Substitutions in a minibinder against a nucleotidyltransferase domain-containing protein

The target is a nucleotidyltransferase domain-containing protein from Bacillota.

Target sequence: MGQYQQKTPEFLIEYVKRISTILQDDFIAAKLYGSFARGEQTDDSDIDIVIFTKKTQDQYISLMKKIVDVTMEYNDKYNVWISPVFQNYELFKQREKIVPYYQNIQKEGIRIG

Starting binder sequence: QEEKKRKKKERKLKQMERFFKRYIQILIQLLQFPTDPDERKEYYKAIHPLIPFFREFIKEFEDQ

Computed backbone of the complex, before any changes:
């Protein structure tokens, strides 16, 4: 009686947990989107993940280094191309029905953390 | 051991290239949509901190 949808790989859930630990209270949510969320991925496809945050990105340069290091760890271990992007959540909510990039996330995004 | 180290460096550089391209693609999408000037400024604020990060990556690559 399980769901018909594709299961999110366990390593992506683990990856997002590592990211949320780095971001602490600033972390709101993460969604898988793009070809991987639609089940249309190829071996060379990015695994597109949007990470919603409370603050703007202008103070995250040192955290970005840590995020990239963790991302590369998982990409190397599982031979994939995770591509994280930070997004201020309030701006996304304001524009999600208008901006095509945000519309795609809203329509096809799969909550993974 | 040297081949393994070389492949790891090549993959790291390819990952950084993919990160940079993805962020630029997203910025282009955000800036192409008709928005008022204040909203465009907010999109730049979302991307602006990444510019020095990518510049440092390019510097490291050129210096080996």
């Amino acid at each position: 009686m399980g769901q018909y949808q594709q299961k999110t790989p366990e390593f992506l859930i683990e990856y997002v947990k590592r990211i949320s630990t780095i971001l602490q209270d600033d972390f709101i949510a993460a969604k898988l989107y793009g070809s991987f969320a639609r089940g249309e991925q190829t071996d060379d496809s990015d695994i597109d993940i949007v990470i919603f945050t409370k603050k703007t990105q202008d103070q995250y340069i040192s955290l970005m280094k840590k995020i990239v290091d963790v991302t590369m760890e998982y990409n190397d271990k599982y031979n994939v191309w995770i591509s994280p992007v930070f997004q201020n959540y309030e701006l996304f909510k304001q524009r999600e029905k208008i901006v095509p990039y945000y519309q795609n996330i809203q329509k096809e995004g799969i909550r993974i953390g | 051991q040297e081949e393994k180290k070389r492949k790891k460096k090549e993959r790291k550089l390819k990952q950084m290239e993919r990160f940079f391209k993805r962020y630029i693609q997203i910025l282009i999408q955000l800036l192409q949509f008709p928005t008022d000037p204040d909203e465009r400024k907010e999109y730049y604020k979302a991307i602006h901190p990444l510019i020095p990060f990518f510049r440092e990556f390019i510097k490291e690559f050129e210096d080996q």

All structures and effects on binding described here come from computational prediction, not from measurement.

Does K14R reduce the binder's affinity for the target? No, predicted affinity seems steady. On the binder's first helix, K14 lies against the target's W81, and arginine does the same. Both side chains have a hydrocarbon stem that can rest on an aromatic ring, which may be all this contact needs. The starting sequence remains the working design.

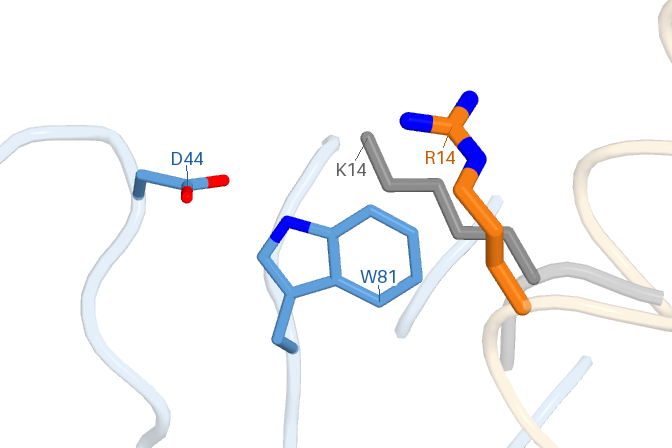
K14R is shown near target D44 and W81, with the old side chain in gray, the new one in orange and the target's residues in blue. The close-ups each come from a single predicted structure, whose polar contacts are dashed; some don't hold up in repeat predictions, and the text doesn't count them.

How does predicted affinity change with R22G/Y43F? It falls sharply, and the pair is discarded. Binder R22, on the first helix, forms a salt bridge with target D48, while Y43, on the second, rests against target L91. The altered binder cannot be placed reliably. Glycine removes the positive charge and tends to loosen a helix, making R22G a plausible cause, though this trial does not separate the substitutions.

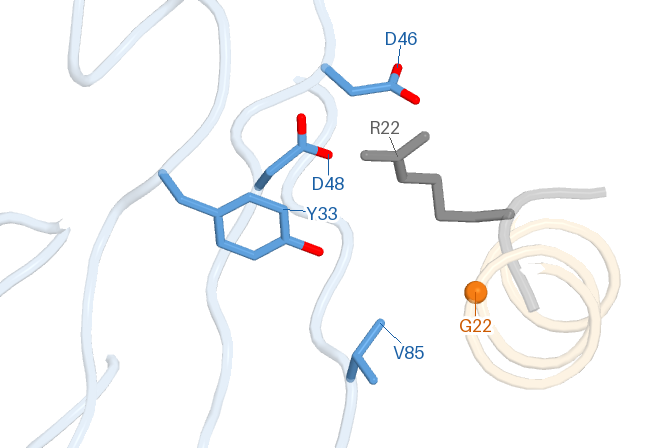
R22G is shown with target Y33, D46, D48 and V85.

Would T35G be a gain or a loss for binding? Neither one, by prediction, and the working design is unchanged. This binder loop position only grazes target R95, whether it holds threonine or glycine. Contacts elsewhere come and go with no evident net effect, suggesting that the threonine side chain contributes little.

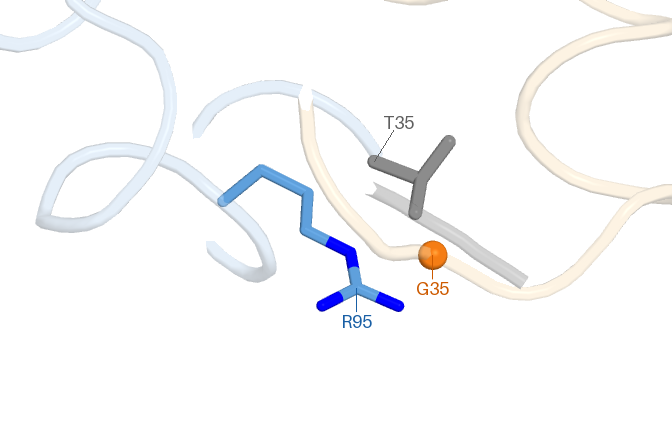
T35G is shown beside target R95.

Assume Q15R/F33I is introduced. Is binding predicted to drop? Yes, steeply, so neither substitution is kept. Binder Q15 sits against target M72 and W81 and hydrogen-bonds to D76, while F33, at the end of the first helix, covers target V99 and P100. No dependable bound arrangement emerges afterward. Arginine may crowd its site, or isoleucine may fit less well than the ring, but the contacts cannot say which.

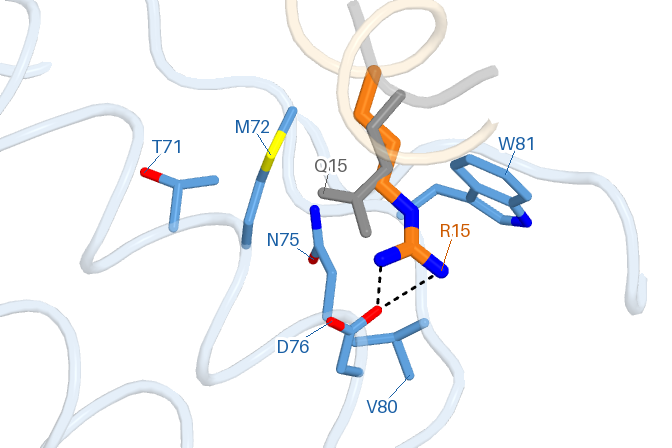
Q15R is shown among target T71, M72, N75, D76 and W81.

Does K14E/Q15T/F19V/Y43F weaken binding? No, predicted affinity stays about the same, and the set is not adopted. Binder E14 still lies on target W81 despite the reversed charge. T15 trades glutamine's contacts with target W81 and D76 for packing against T71 and a hydrogen bond to N75, keeping M72. V19 retains target P84 and meets S83 but no longer reaches V68 or T71, and F43 loses steady contact with target L91. Gains and losses may be cancelling out.

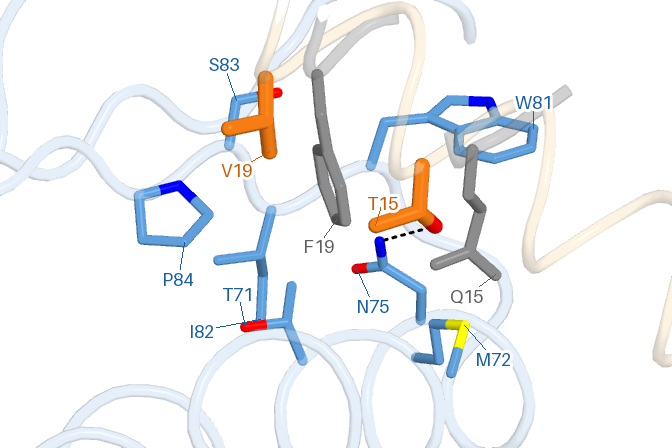
Q15T and F19V are shown with target T71, M72, N75, W81, S83 and P84.

What happens to predicted affinity with L50I? It holds steady, and the working design keeps leucine. L50, on the binder's second helix, touches target M64, whereas isoleucine, which branches closer to the backbone, finds no lasting partner. This particular hydrophobic contact therefore appears dispensable.

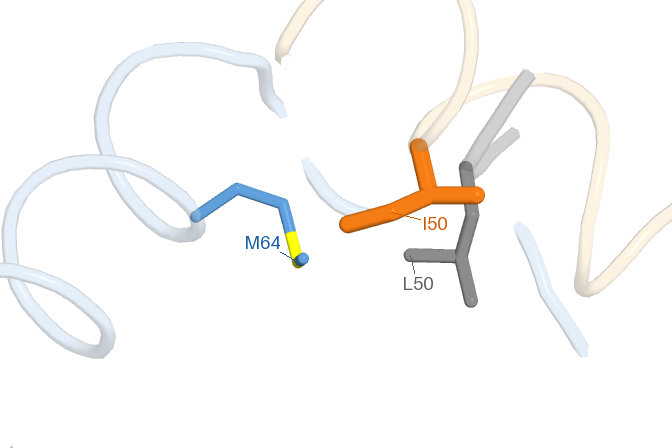
L50I is shown beside target M64.

Would Y23F count as a gain or a loss for binding? A predicted loss, so it is set aside. Y23, on the binder's first helix, leans on target V85 and hydrogen-bonds to the backbone of F86. Phenylalanine lacks the hydroxyl, and with it the binder's placement becomes uncertain. A reasonable inference is that the accessible backbone of this target strand prefers a polar neighbor.

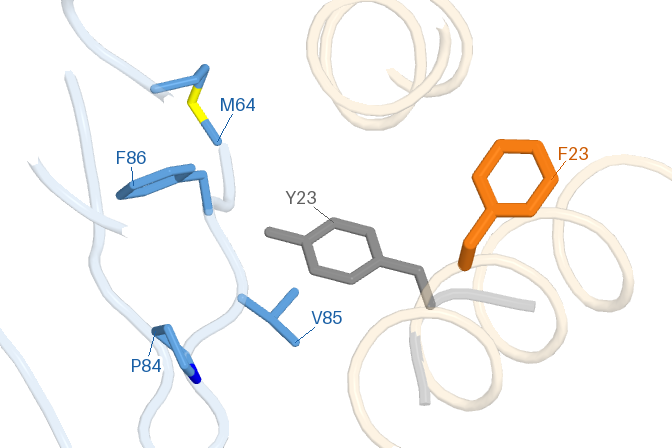
Y23F is shown with target M64, P84, V85 and F86.

Suppose R22I is made. Is binding expected to drop? Yes, it is predicted to weaken, and arginine stays. Isoleucine cannot replace the salt bridge to target D48, and no convincing complex is modelled. With target D46 also nearby, this acidic patch probably suits a long, positive side chain better than a short, oily one.

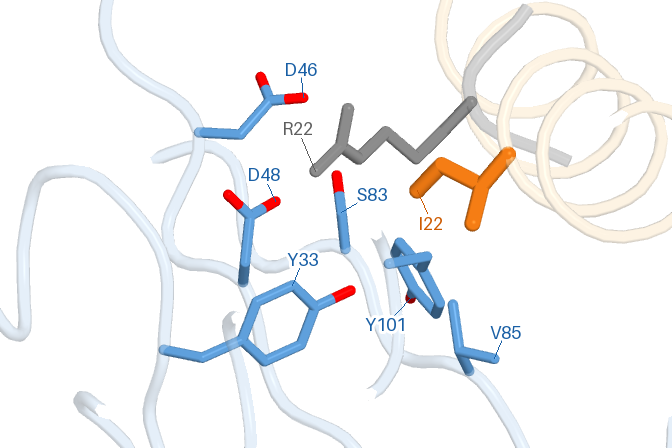
R22I is shown with target Y33, D46, D48, S83, V85 and Y101.

Does Y23A/Q29L reduce affinity for the target? Yes, predicted affinity seems to decrease, and both are dropped. Alanine removes the ring that meets target V85 and the hydroxyl that reaches the F86 backbone, while leucine replaces a binder glutamine lying against target Y101. The new contacts are too uncertain to read. The result agrees with a need for polarity at binder position 23, although Q29L could contribute.

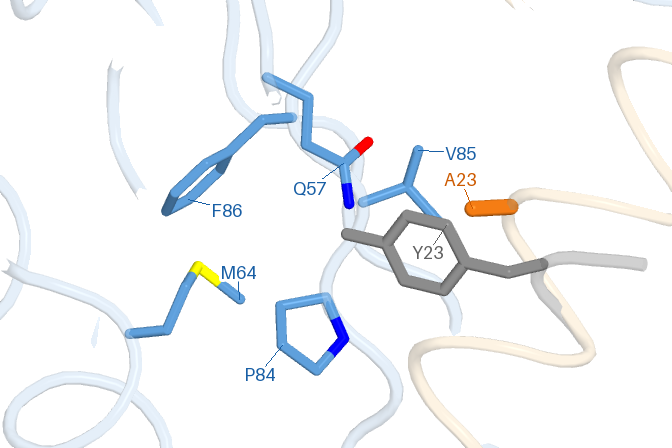
Y23A is shown with target Q57, M64, P84, V85 and F86.

How does predicted affinity respond to K12D/A46P? It rises, and both substitutions enter the working design. Binder D12 keeps lysine's contact with target M72 but brings a negative charge close to D76, which would normally be unfavorable. On the second helix, A46 only skims target Q57, and P46 skims M64 and F86 instead. Binder P49 gains contact with target I61, while M16 loses target M72 and F53 loses target M64. Proline may reposition the helix, but the contacts do not clearly explain the gain.

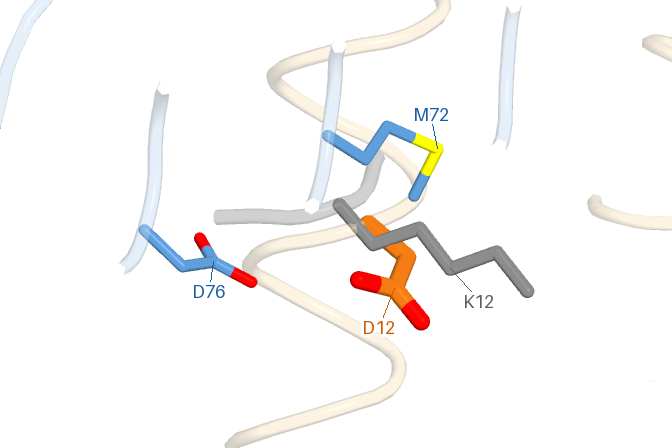
K12D is shown beside target M72 and D76.

Would D12N/R18K/I26L/E39Q help or hurt binding? It is predicted to hurt, and none of it is retained. In the working design, D12 touches target M72, and R18 forms salt bridges with target D44 and D46, bonds to the D44 backbone and lies on W81. Binder I26 meets target V85 and Y101, and E39 pairs with target R95. The variant has no trustworthy placement. Lysine's more limited hydrogen bonding or glutamine's missing charge could matter, but no single cause is isolated.

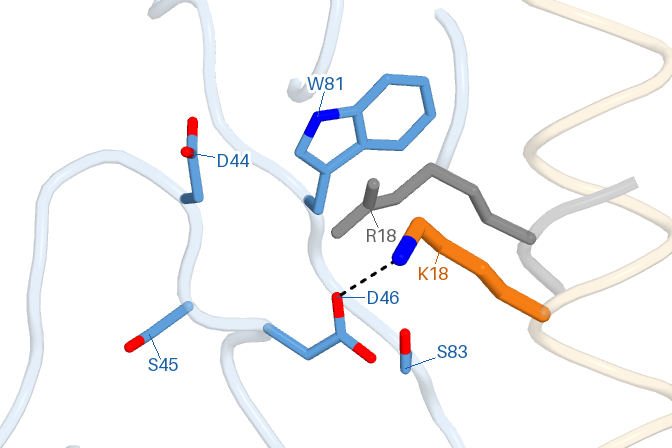
R18K is shown with target D44, S45, D46, W81 and S83.

Assume Y23N is introduced. Is binding predicted to drop? No, it is predicted to rise, and N23 is carried forward. Asparagine gives up tyrosine's hydrogen bond to the target F86 backbone and only brushes P84 and V85, while binder Y43 gains contact with target Y102. These sparse local contacts do not account for the improvement. Since the phenylalanine and alanine variants fare worse, a compact polar group may suit the strand best among those tried.

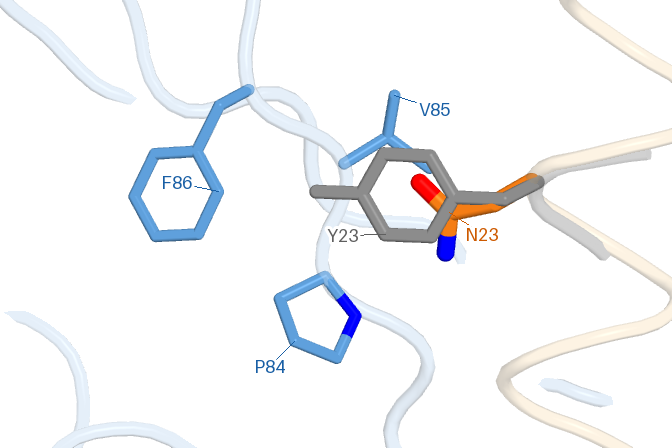
Y23N is shown beside target P84, V85 and F86.

Does K8R/Q15T/F33S/P34S lower the binder's affinity? No, predicted affinity increases, and the whole set joins the working design. Binder R8 keeps the salt bridge to target D76 and adds packing against it. T15 retains target M72 and a hydrogen bond to N75 but releases D76 and W81. S33 touches target V99 without P100, and loop position 34 has no steady contact before or after. Elsewhere, binder R11 exchanges its D76 salt bridge for a hydrogen bond to target N79, N23 bonds to the target P84 backbone, and D12 no longer sits close to target D76. This rearranged polar network may explain the gain, but no substitution can be credited alone.

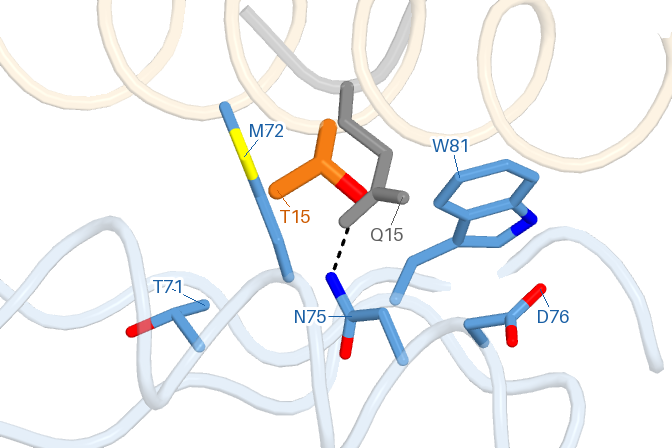
Q15T is shown among target T71, M72, N75, D76 and W81.

What change in predicted affinity follows F53V? It rises, and valine is kept. From the binder's second helix, V53 reaches the same target residues as phenylalanine: M64, K65 and V68. On the first helix, T15 and F19 now meet target T71, and R22 settles against target D46. The smaller side chain may let the binder seat more closely while preserving hydrophobic contact.

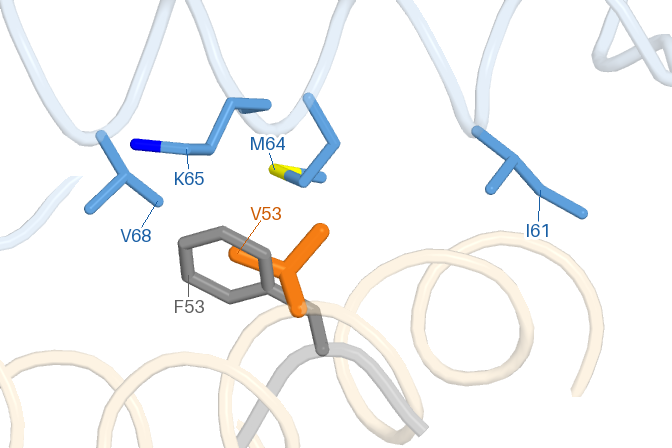
F53V is shown with target I61, M64, K65 and V68.

Would M16I/R22G/I26A/S33Y be a gain or a loss? A loss in predicted binding, so the working design stands. Binder G22 forfeits the salt bridges to target D46 and D48 and scarcely reaches S83 and V85. I16 keeps target M72 but loses V68, A26 keeps target Y101 but loses V85, and Y33 rests on target P100, which serine only grazes. Binder R18 also loses its salt bridge to target D44. Weaker pairing with the acidic patch is a likely contributor, consistent with every replacement of R22.

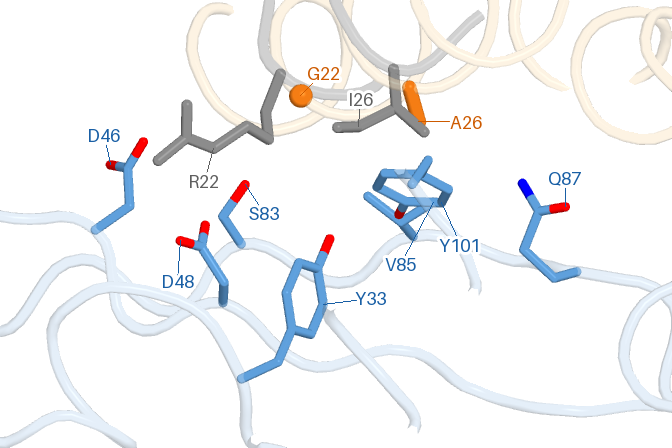
I26A and R22G are shown with target D46, D48, S83, V85 and Y101.

Suppose M16K/I26L/E42P/P49V is made. Is binding expected to drop? Yes, the predicted drop is large, and the set is rejected. Binder K16 brings a charge beside hydrophobic target V68 and loses M72, while L26 preserves the contacts with target V85 and Y101. P42 meets target L91 more closely than glutamate, and V49 keeps target I61 but trades M64 for D58. Binder R18 loses its salt bridge and hydrogen bond to target D44. A partly buried lysine or a helix distorted by proline could be responsible, though neither is tested alone.

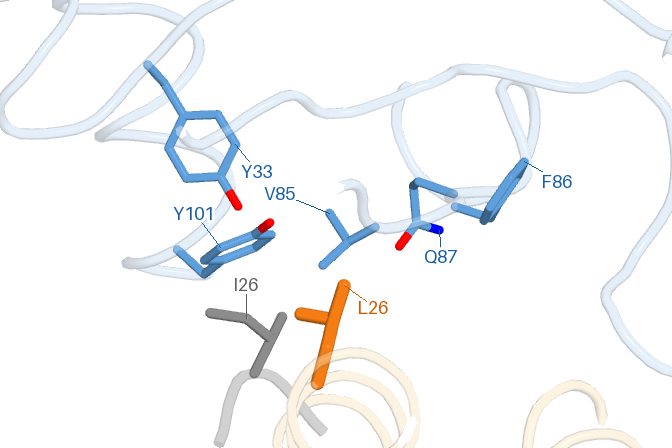
I26L is shown with target Y33, V85, F86, Q87 and Y101.

The best design overall carries K8R/K12D/Q15T/Y23N/F33S/P34S/A46P/F53V. It is predicted to bind far better than the start, with a confidently modelled interface.

Final binder sequence: QEEKKRKRKERDLKTMERFFKRNIQILIQLLQSSTDPDERKEYYKPIHPLIPVFREFIKEFEDQ

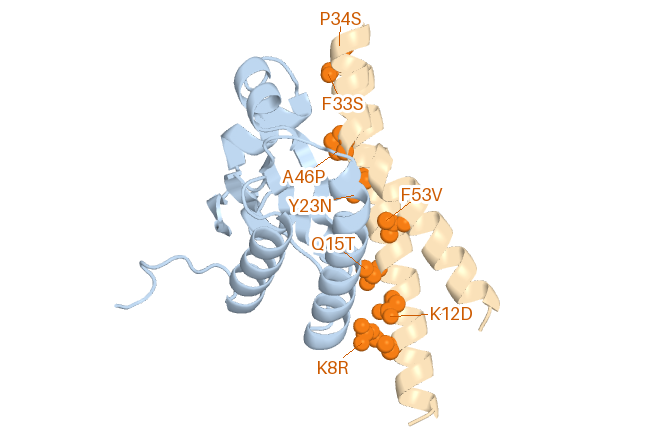
The final complex is shown with the target in pale blue, the binder in pale orange and the side chains that differ from the start as orange spheres.

The predictions favor a binder whose first helix presents positive charge to the target's acidic residues. The clearest case is R22 against target D46 and D48, accompanied by R18 against D44 and D46 and R8 against D76. They also favor polar side chains where hydrogen bonds are available: binder N23 beside the target P84 backbone and, with less direct support, T15 and R11 near target N75 and N79.

Hydrophobic packing carries much of the remaining modelled interface. Binder M16, F19 and V53 cover the target helix around V68, with valine preferred to phenylalanine at position 53. Binder I26, L30 and Y43 cover target V85, L91, Y101 and Y102, next to the salt bridge from E39 to target R95. Binder positions 14, 35 and 50 tolerate the changes tried.

The predictions argue against removing the arginine at binder position 22 or placing a nonpolar side chain at 23. Arginine at 15, lysine at 16 or 18, leucine at 26 and proline at 42 also call for caution, though each appears only in combinations that lower predicted binding and none is shown to be the cause.